User: The target is a bacterial pyridoxamine 5'-phosphate oxidase N-terminal domain-containing protein.

Target sequence: MERLSVPPAIESRLRREWIAWFTTVRADGQPQPVPVWFLWEDGWFVIFSQPRTQKLRNIRANPRVSLHLNSDARGSEVVRFDGVAEIVPDGQPATAFPAMIEKYREGIRSLGMTPESFAREYSVQIRVRPTRLMHW

Starting minibinder: DDDDDDFFDDDGGGAPTPAEKEYFALRKEARKAVKSGSKEAEAKLAKLKAFVQKNPSKRIREMYFVFLTMLFQ

In silico complex, binder last:
Amino acid sequence: MERLSVPPAIESRLRREWIAWFTTVRADGQPQPVPVWFLWEDGWFVIFSQPRTQKLRNIRANPRVSLHLNSDARGSEVVRFDGVAEIVPDGQPATAFPAMIEKYREGIRSLGMTPESFAREYSVQIRVRPTRLMHW
Amino acid sequence: DDDDDDFFDDDGGGAPTPAEKEYFALRKEARKAVKSGSKEAEAKLAKLKAFVQKNPSKRIREMYFVFLTMLFQ
């Protein structure tokens, strides 16, 4: 499967910005956007979730997802990805992703956690393969 | 009125202030109630929210929003 081309300015935002709005779809068809921490690495998004969350149930039923970044009040600098999500069986913990730990070190500390306790709490690895990008 | 921006905390590594100590205690109770499925969870989250609204230091607000984002992630 060919890797989606992502402009460098957008990759810079993905490396810098803390949250993306991750939309998953319930079995009844209801889309549910939630803010998530994420890593952009090697053309994929990596998200670590607590176990047994609604987003995990949604992904198991329907792997089609969306990710979008914040925009301003007038809709400038819009970035939205379509993608396919996978819950990684026996996935590596967050501590095996140094770029994730470095990106969120202040946030992890503000939660009163260490990288190790963060990885234990947010133990489920989700990978999202982007399939389409809309931006302006 | 005085702008709350005049109260920017610049201490990223010092000992917690009294307001921060109370924030941590309230957050701990709220997180515990949410994780255990306690019927008190909504009340404890509301108490934490009210405290943060009265104590609008930049550091407490930023910690609070990180907490809310990650509480259910």

All structures and binding outcomes here are computed, not measured. How does the binder mutant K35Q+T69M+Q73V fare?

Model: The binder's Lys35 bonds with the target's Gln50 and Glu121, and Thr69 rests on target Pro35. Binder Gln73 lies against the target's Val36 and Tyr122, hydrogen-bonding to its Trp37 and Phe48 backbone. The mutant comes out far behind in the prediction. It has no reliable bound structure, so the cause is unclear, though disrupted polar contacts could contribute.

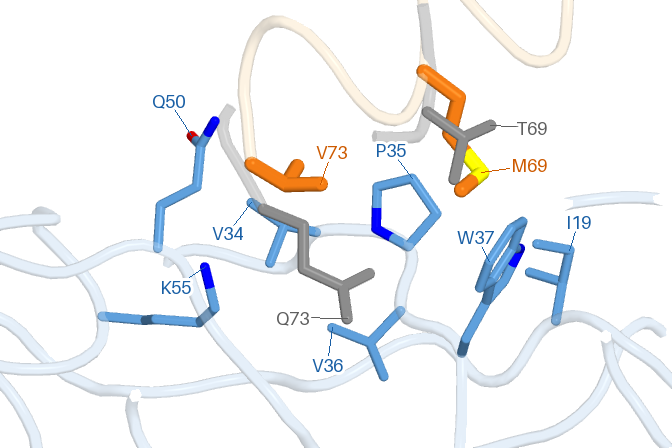
Q73V and T69M, with old side chains gray, new ones orange, and target residues including Pro35, Val36 and Trp37 blue. Throughout, dashed lines are the polar contacts of just the one model drawn; the text counts only contacts that most of the models share.

User: What about R31N+K35W+Q73M?

Model: Binder Arg31, like Lys35, forms a salt bridge with target Glu121, while Gln73 bonds to the target's backbone. The prediction puts this far behind the parent sequence, without a dependable placement. Losing the positive charges and the hydrogen-bonding amide may explain it.

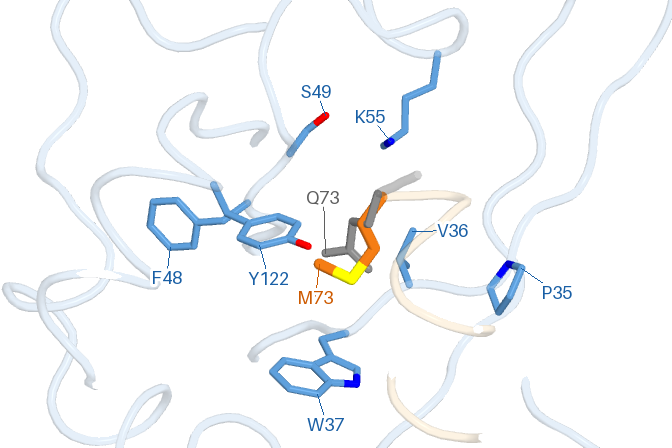
Q73M with target Val36, Trp37, Phe48 and Tyr122.

User: And R31K+F67I+L71T?

Model: Arg31 pairs with target Glu121, Phe67 grazes target Leu111, and Leu71's backbone bonds to target Gln50. This also falls far behind in the prediction, leaving no trustworthy contacts to explain why.

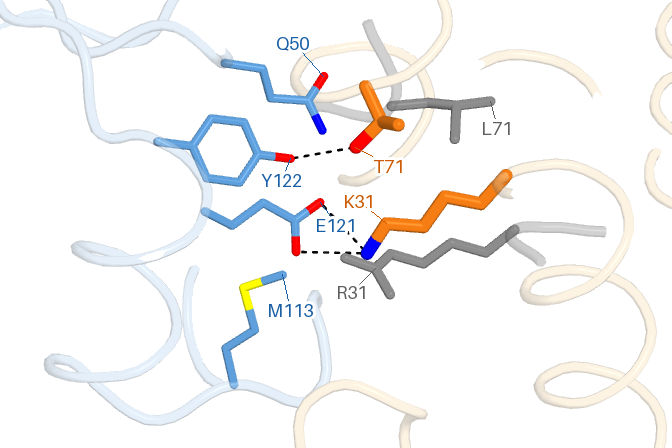
L71T and R31K with target Gln50 and Glu121.

User: What does F67L+M70F do?

Model: Phe67 is peripheral, but Met70 nestles among the target's Trp37, Leu111, Phe118 and Tyr122. The mutant comes out far behind, with no convincing predicted complex. Perhaps that hydrophobic pocket accommodates flexible methionine better than a rigid ring, though M70F is not isolated.

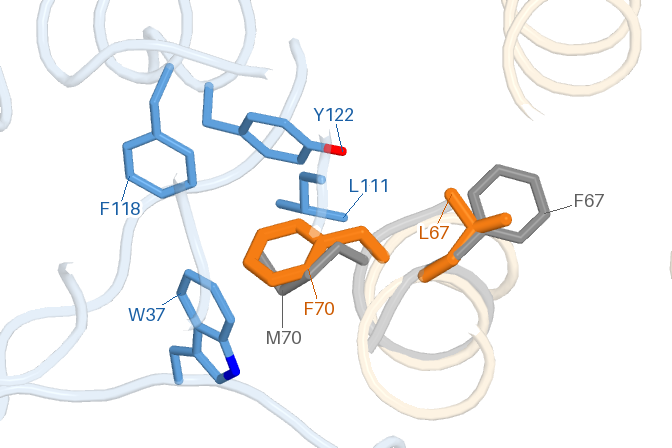
M70F and F67L with target Trp37, Leu111, Phe118 and Tyr122.

User: How about D11E+R31K+F72Y?

Model: Asp11, in a binder loop, has no lasting contact. Arg31 pairs with target Glu121, and Phe72's backbone bonds to target Lys55. This comes out ahead in the prediction and becomes the parent sequence. Lys31 and Tyr72 keep those interactions and Glu11 adds none, so contacts do not explain the gain. Lysine evidently can supply the charge at position 31.

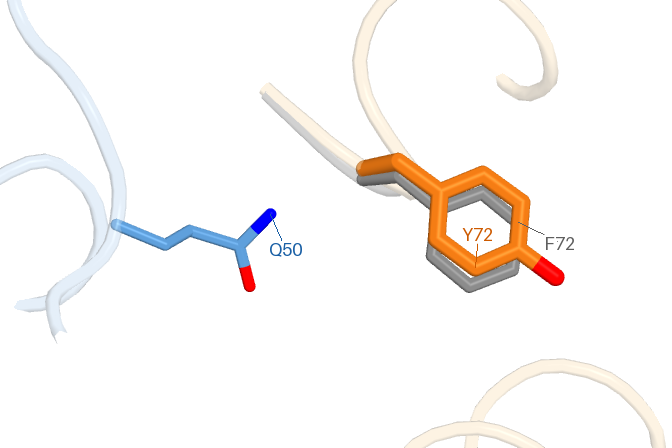
F72Y with target Gln50.

User: What happens with D4N+K35Y?

Model: Asp4 brushes target Gly112, and Lys35 engages target Gln50 and Glu121. In the prediction, the mutant lands behind the parent sequence. Tyr35 hydrogen-bonds to both partners but cannot form a salt bridge, Asn4 makes no stable contact, and Met70's backbone loses its bond to target Gln50. The missing charge may matter.

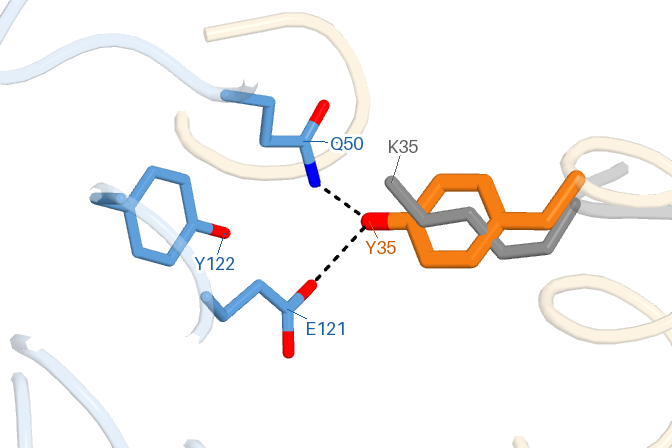
K35Y with target Gln50, Glu121 and Tyr122.

User: And D9I+T69V?

Model: Asp9 has no regular partner, and Thr69 rests on target Pro35. The prediction places this mutant ahead, making it the parent sequence. Val69 reaches target Ile19 as well as Pro35, while Ile9 skims target Arg109 and Ser110. Exchanging threonine's hydroxyl for a methyl plausibly suits the nonpolar patch, although either substitution could contribute.

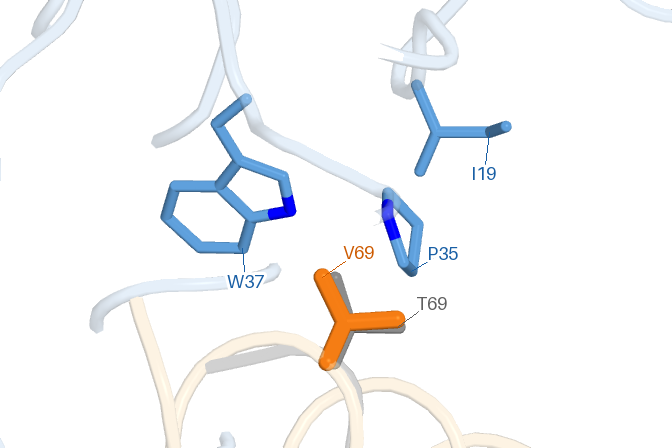
T69V with target Ile19, Pro35 and Trp37.

User: What about D5S+V66I?

Model: Asp5 grazes target Gly112, and Val66 sits against the target's Trp18, Trp37, Gly107 and Leu111. The mutant comes out about level in the prediction, so the parent sequence stays. Both new residues keep the same neighbors, suggesting that position 66 tolerates an extra carbon.

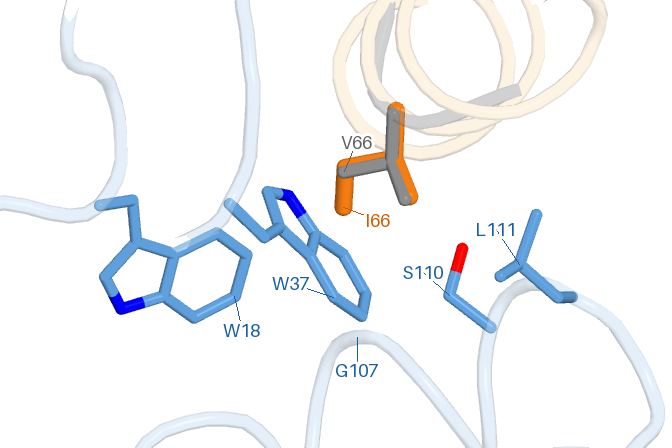
V66I with target Trp18, Trp37, Gly107 and Leu111.

User: How does F8Y+F65A do?

Model: Neither binder phenylalanine touches the target consistently. The predicted result is roughly a tie, and neither substitution is kept. Tyr8 and Ala65 also stay unengaged, which probably explains it.

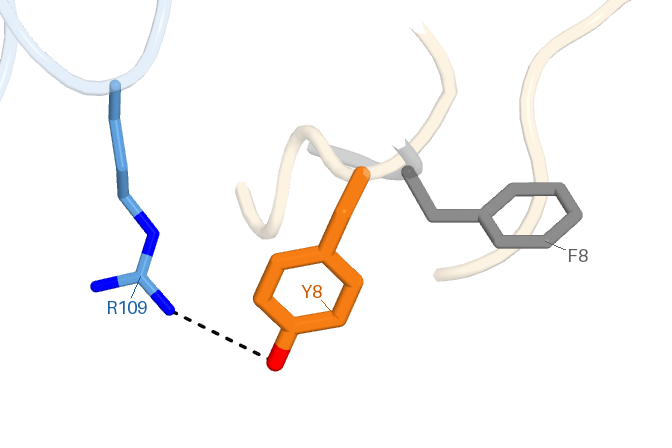
F8Y with target Arg109.

User: And F8Y+L68M?

Model: Binder Leu68, like Phe8, lacks a stable contact. This too runs about even in the prediction and is not retained. Met68 stays free, Tyr8 brushes target Gly112, and Ile9 settles against target Arg109, apparently to little effect.

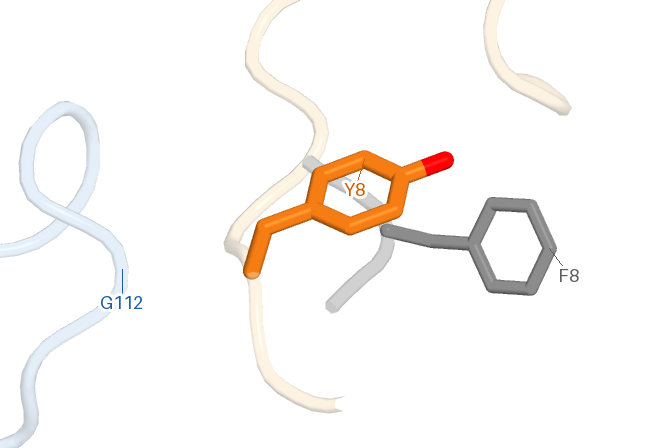
F8Y with target Gly112, the old binder overlaid on the new pose.

User: What does E11Q+K35A+M70I do?

Model: Glu11 lies near the like-charged target Glu106, Lys35 bonds to target Gln50 and Glu121, and Met70 fills the hydrophobic pocket. The mutant drops far behind in the prediction. Gln11 grazes target Arg109, Ala35 loses lysine's partners, and Leu71's backbone releases target Gln50. Ile70 still touches the pocket walls, and Phe67 now leans on target Leu111. The lost polar bonds, a poorer fit for branched isoleucine, or both may outweigh any relief of repulsion.

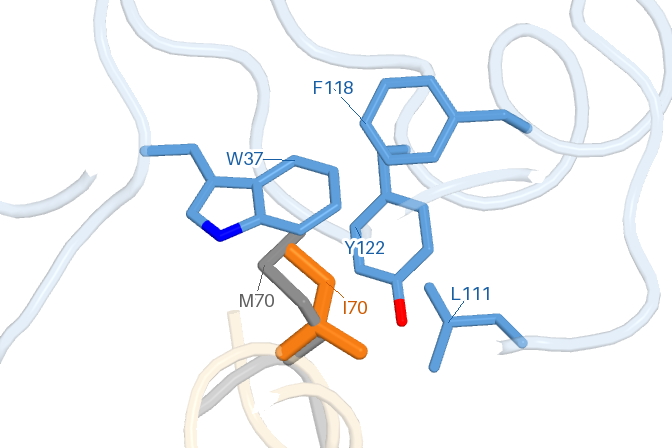
M70I with target Trp37, Leu111, Phe118 and Tyr122.

User: How about F8Y+F65A+V66I?

Model: Of these, only Val66 steadily engages the target, around its Trp18 and Trp37. The prediction is about level, leaving the parent sequence unchanged. Ile66 keeps valine's contacts and Ala65 has none. Tyr8 meets target Arg109, while binder Arg27 loses its bond to the target's Leu111 backbone, possibly an even trade.

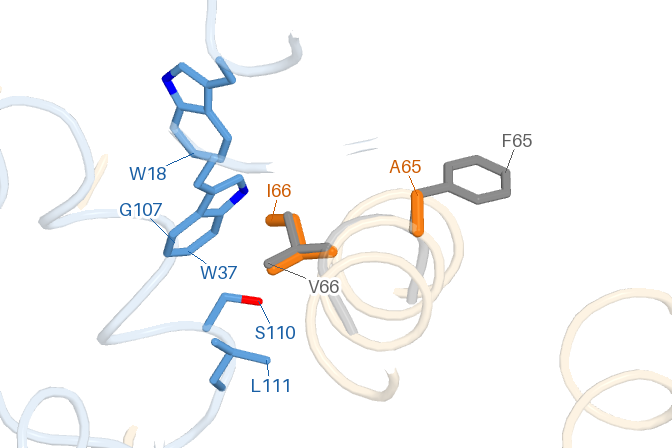
V66I and F65A with target Trp18, Trp37 and Leu111.

User: And D4L+R27Y?

Model: Asp4 lightly contacts the target around Gly112. Arg27 hydrogen-bonds to the backbone of target Ser110 and Leu111 and lies against the latter. This mutant comes out behind in the prediction. Tyr27 keeps the Leu111 interactions but loses the Ser110 bond, and Leu4 disengages. Arginine may suit these backbone carbonyls better, but D4L could equally be responsible.

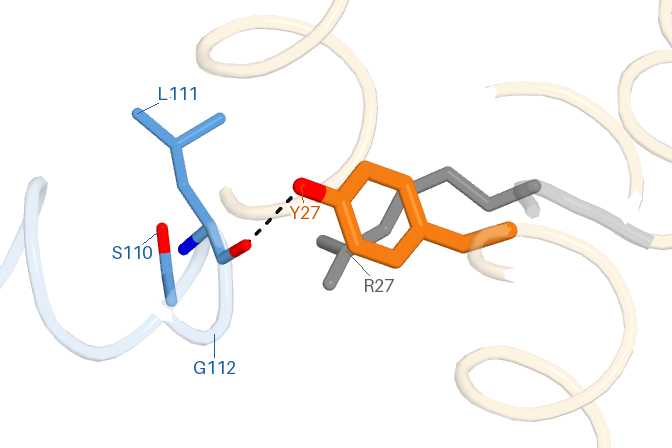
R27Y with target Ser110, Leu111 and Gly112.

User: What happens with K35R+M70D?

Model: Lys35 links to target Gln50 and Glu121, and Met70 occupies the largely aromatic pocket. The prediction leaves this far behind, with no credible bound arrangement. Burying aspartate's charge is the likelier cause, since Arg35 remains positive.

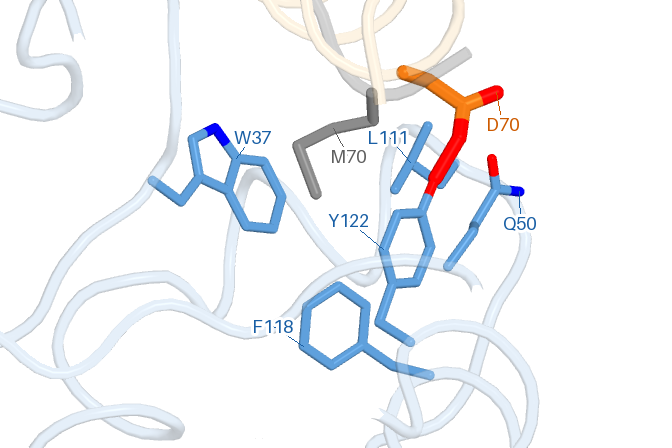
M70D with target Trp37, Leu111, Phe118 and Tyr122.

User: What about R27M+V69Y?

Model: Arg27 bonds to target Ser110 and Leu111, and Val69 covers target Ile19 and Pro35. The mutant comes out about even in the prediction and is not adopted. Met27 touches target Leu111 without hydrogen bonds, while Tyr69 adds packing and a hydrogen bond with target Trp37. Among other shifts, binder Phe24 gains contacts and Tyr72 releases target Lys55. Gains and losses may cancel.

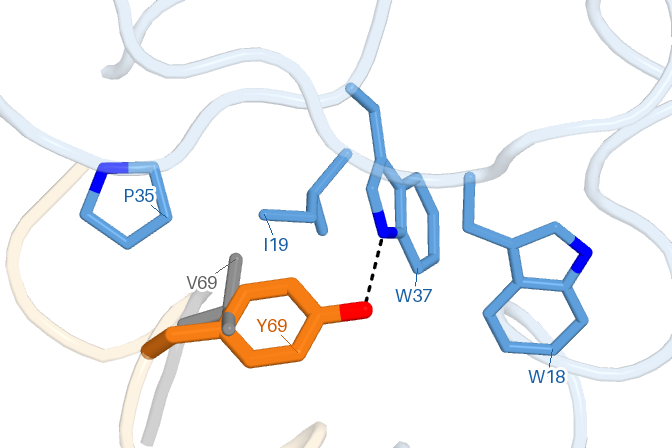
V69Y with target Ile19, Pro35 and Trp37.

User: And F7D+K31W+Q73Y?

Model: Phe7 rests on target Gly112, Lys31 pairs with target Glu121, and Gln73 bonds to the target's Trp37 and Phe48 backbone. This comes out far behind in the prediction. Asp7 loses contact, Trp31 trades the salt bridge for packing against target Leu111 and Met113, and Tyr73 packs more widely but loses the Phe48 bond. Binder Arg27, Lys35 and Met70 also lose hydrogen bonds. Added bulk seems a poor replacement for these polar interactions.

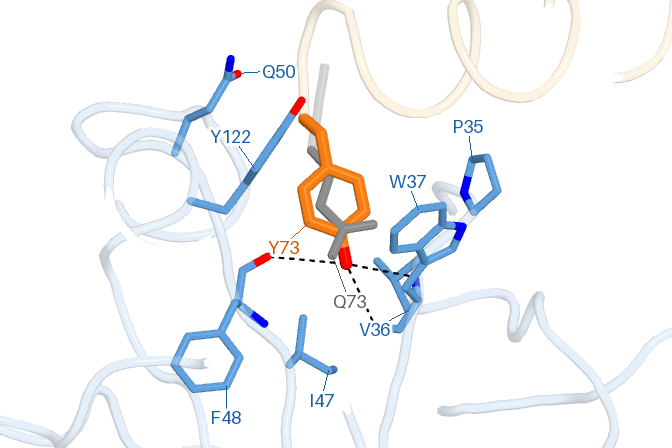
Q73Y with target Val36, Trp37, Phe48 and Tyr122.

User: Which design is best overall?

Model: The predictions favor D9I+D11E+R31K+T69V+F72Y, which comes out ahead of the start and has a confidently modelled interface.

Final sequence: DDDDDDFFIDEGGGAPTPAEKEYFALRKEAKKAVKSGSKEAEAKLAKLKAFVQKNPSKRIREMYFVFLVMLYQ

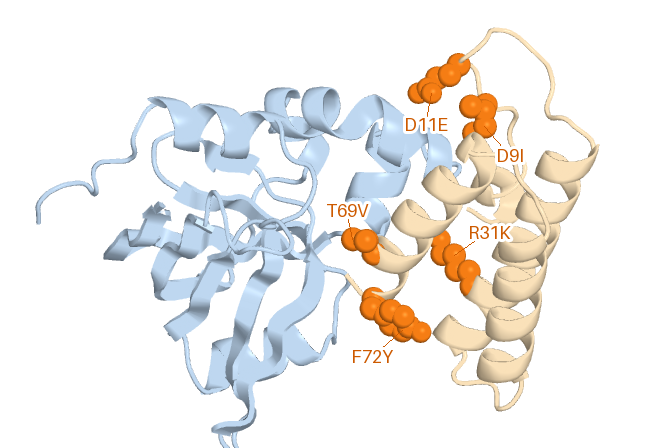
The final complex, with the target pale blue, the binder pale orange and side chains that differ from the start as orange spheres.

User: What does this target want from a binder?

Model: The predictions favor a hydrophobic center with polar anchors, though every mutant combines substitutions, so individual preferences are inferred. The center calls for flexible methionine at binder position 70, among target Trp37, Leu111, Phe118 and Tyr122, and valine or isoleucine at 66. Valine at 69 suits target Ile19 and Pro35, with tyrosine apparently tolerated.

The favored anchors are lysines at 31 and 35 facing target Glu121, and glutamine at 73 bonding to the target's backbone. Arginine at 27 suits target Ser110 and Leu111 but appears replaceable, while positions 71 and 72 bond through their backbones. The predictions argue against charged, branched or aromatic residues at 70, removing the positive charges at 31 and 35, and replacing Gln73.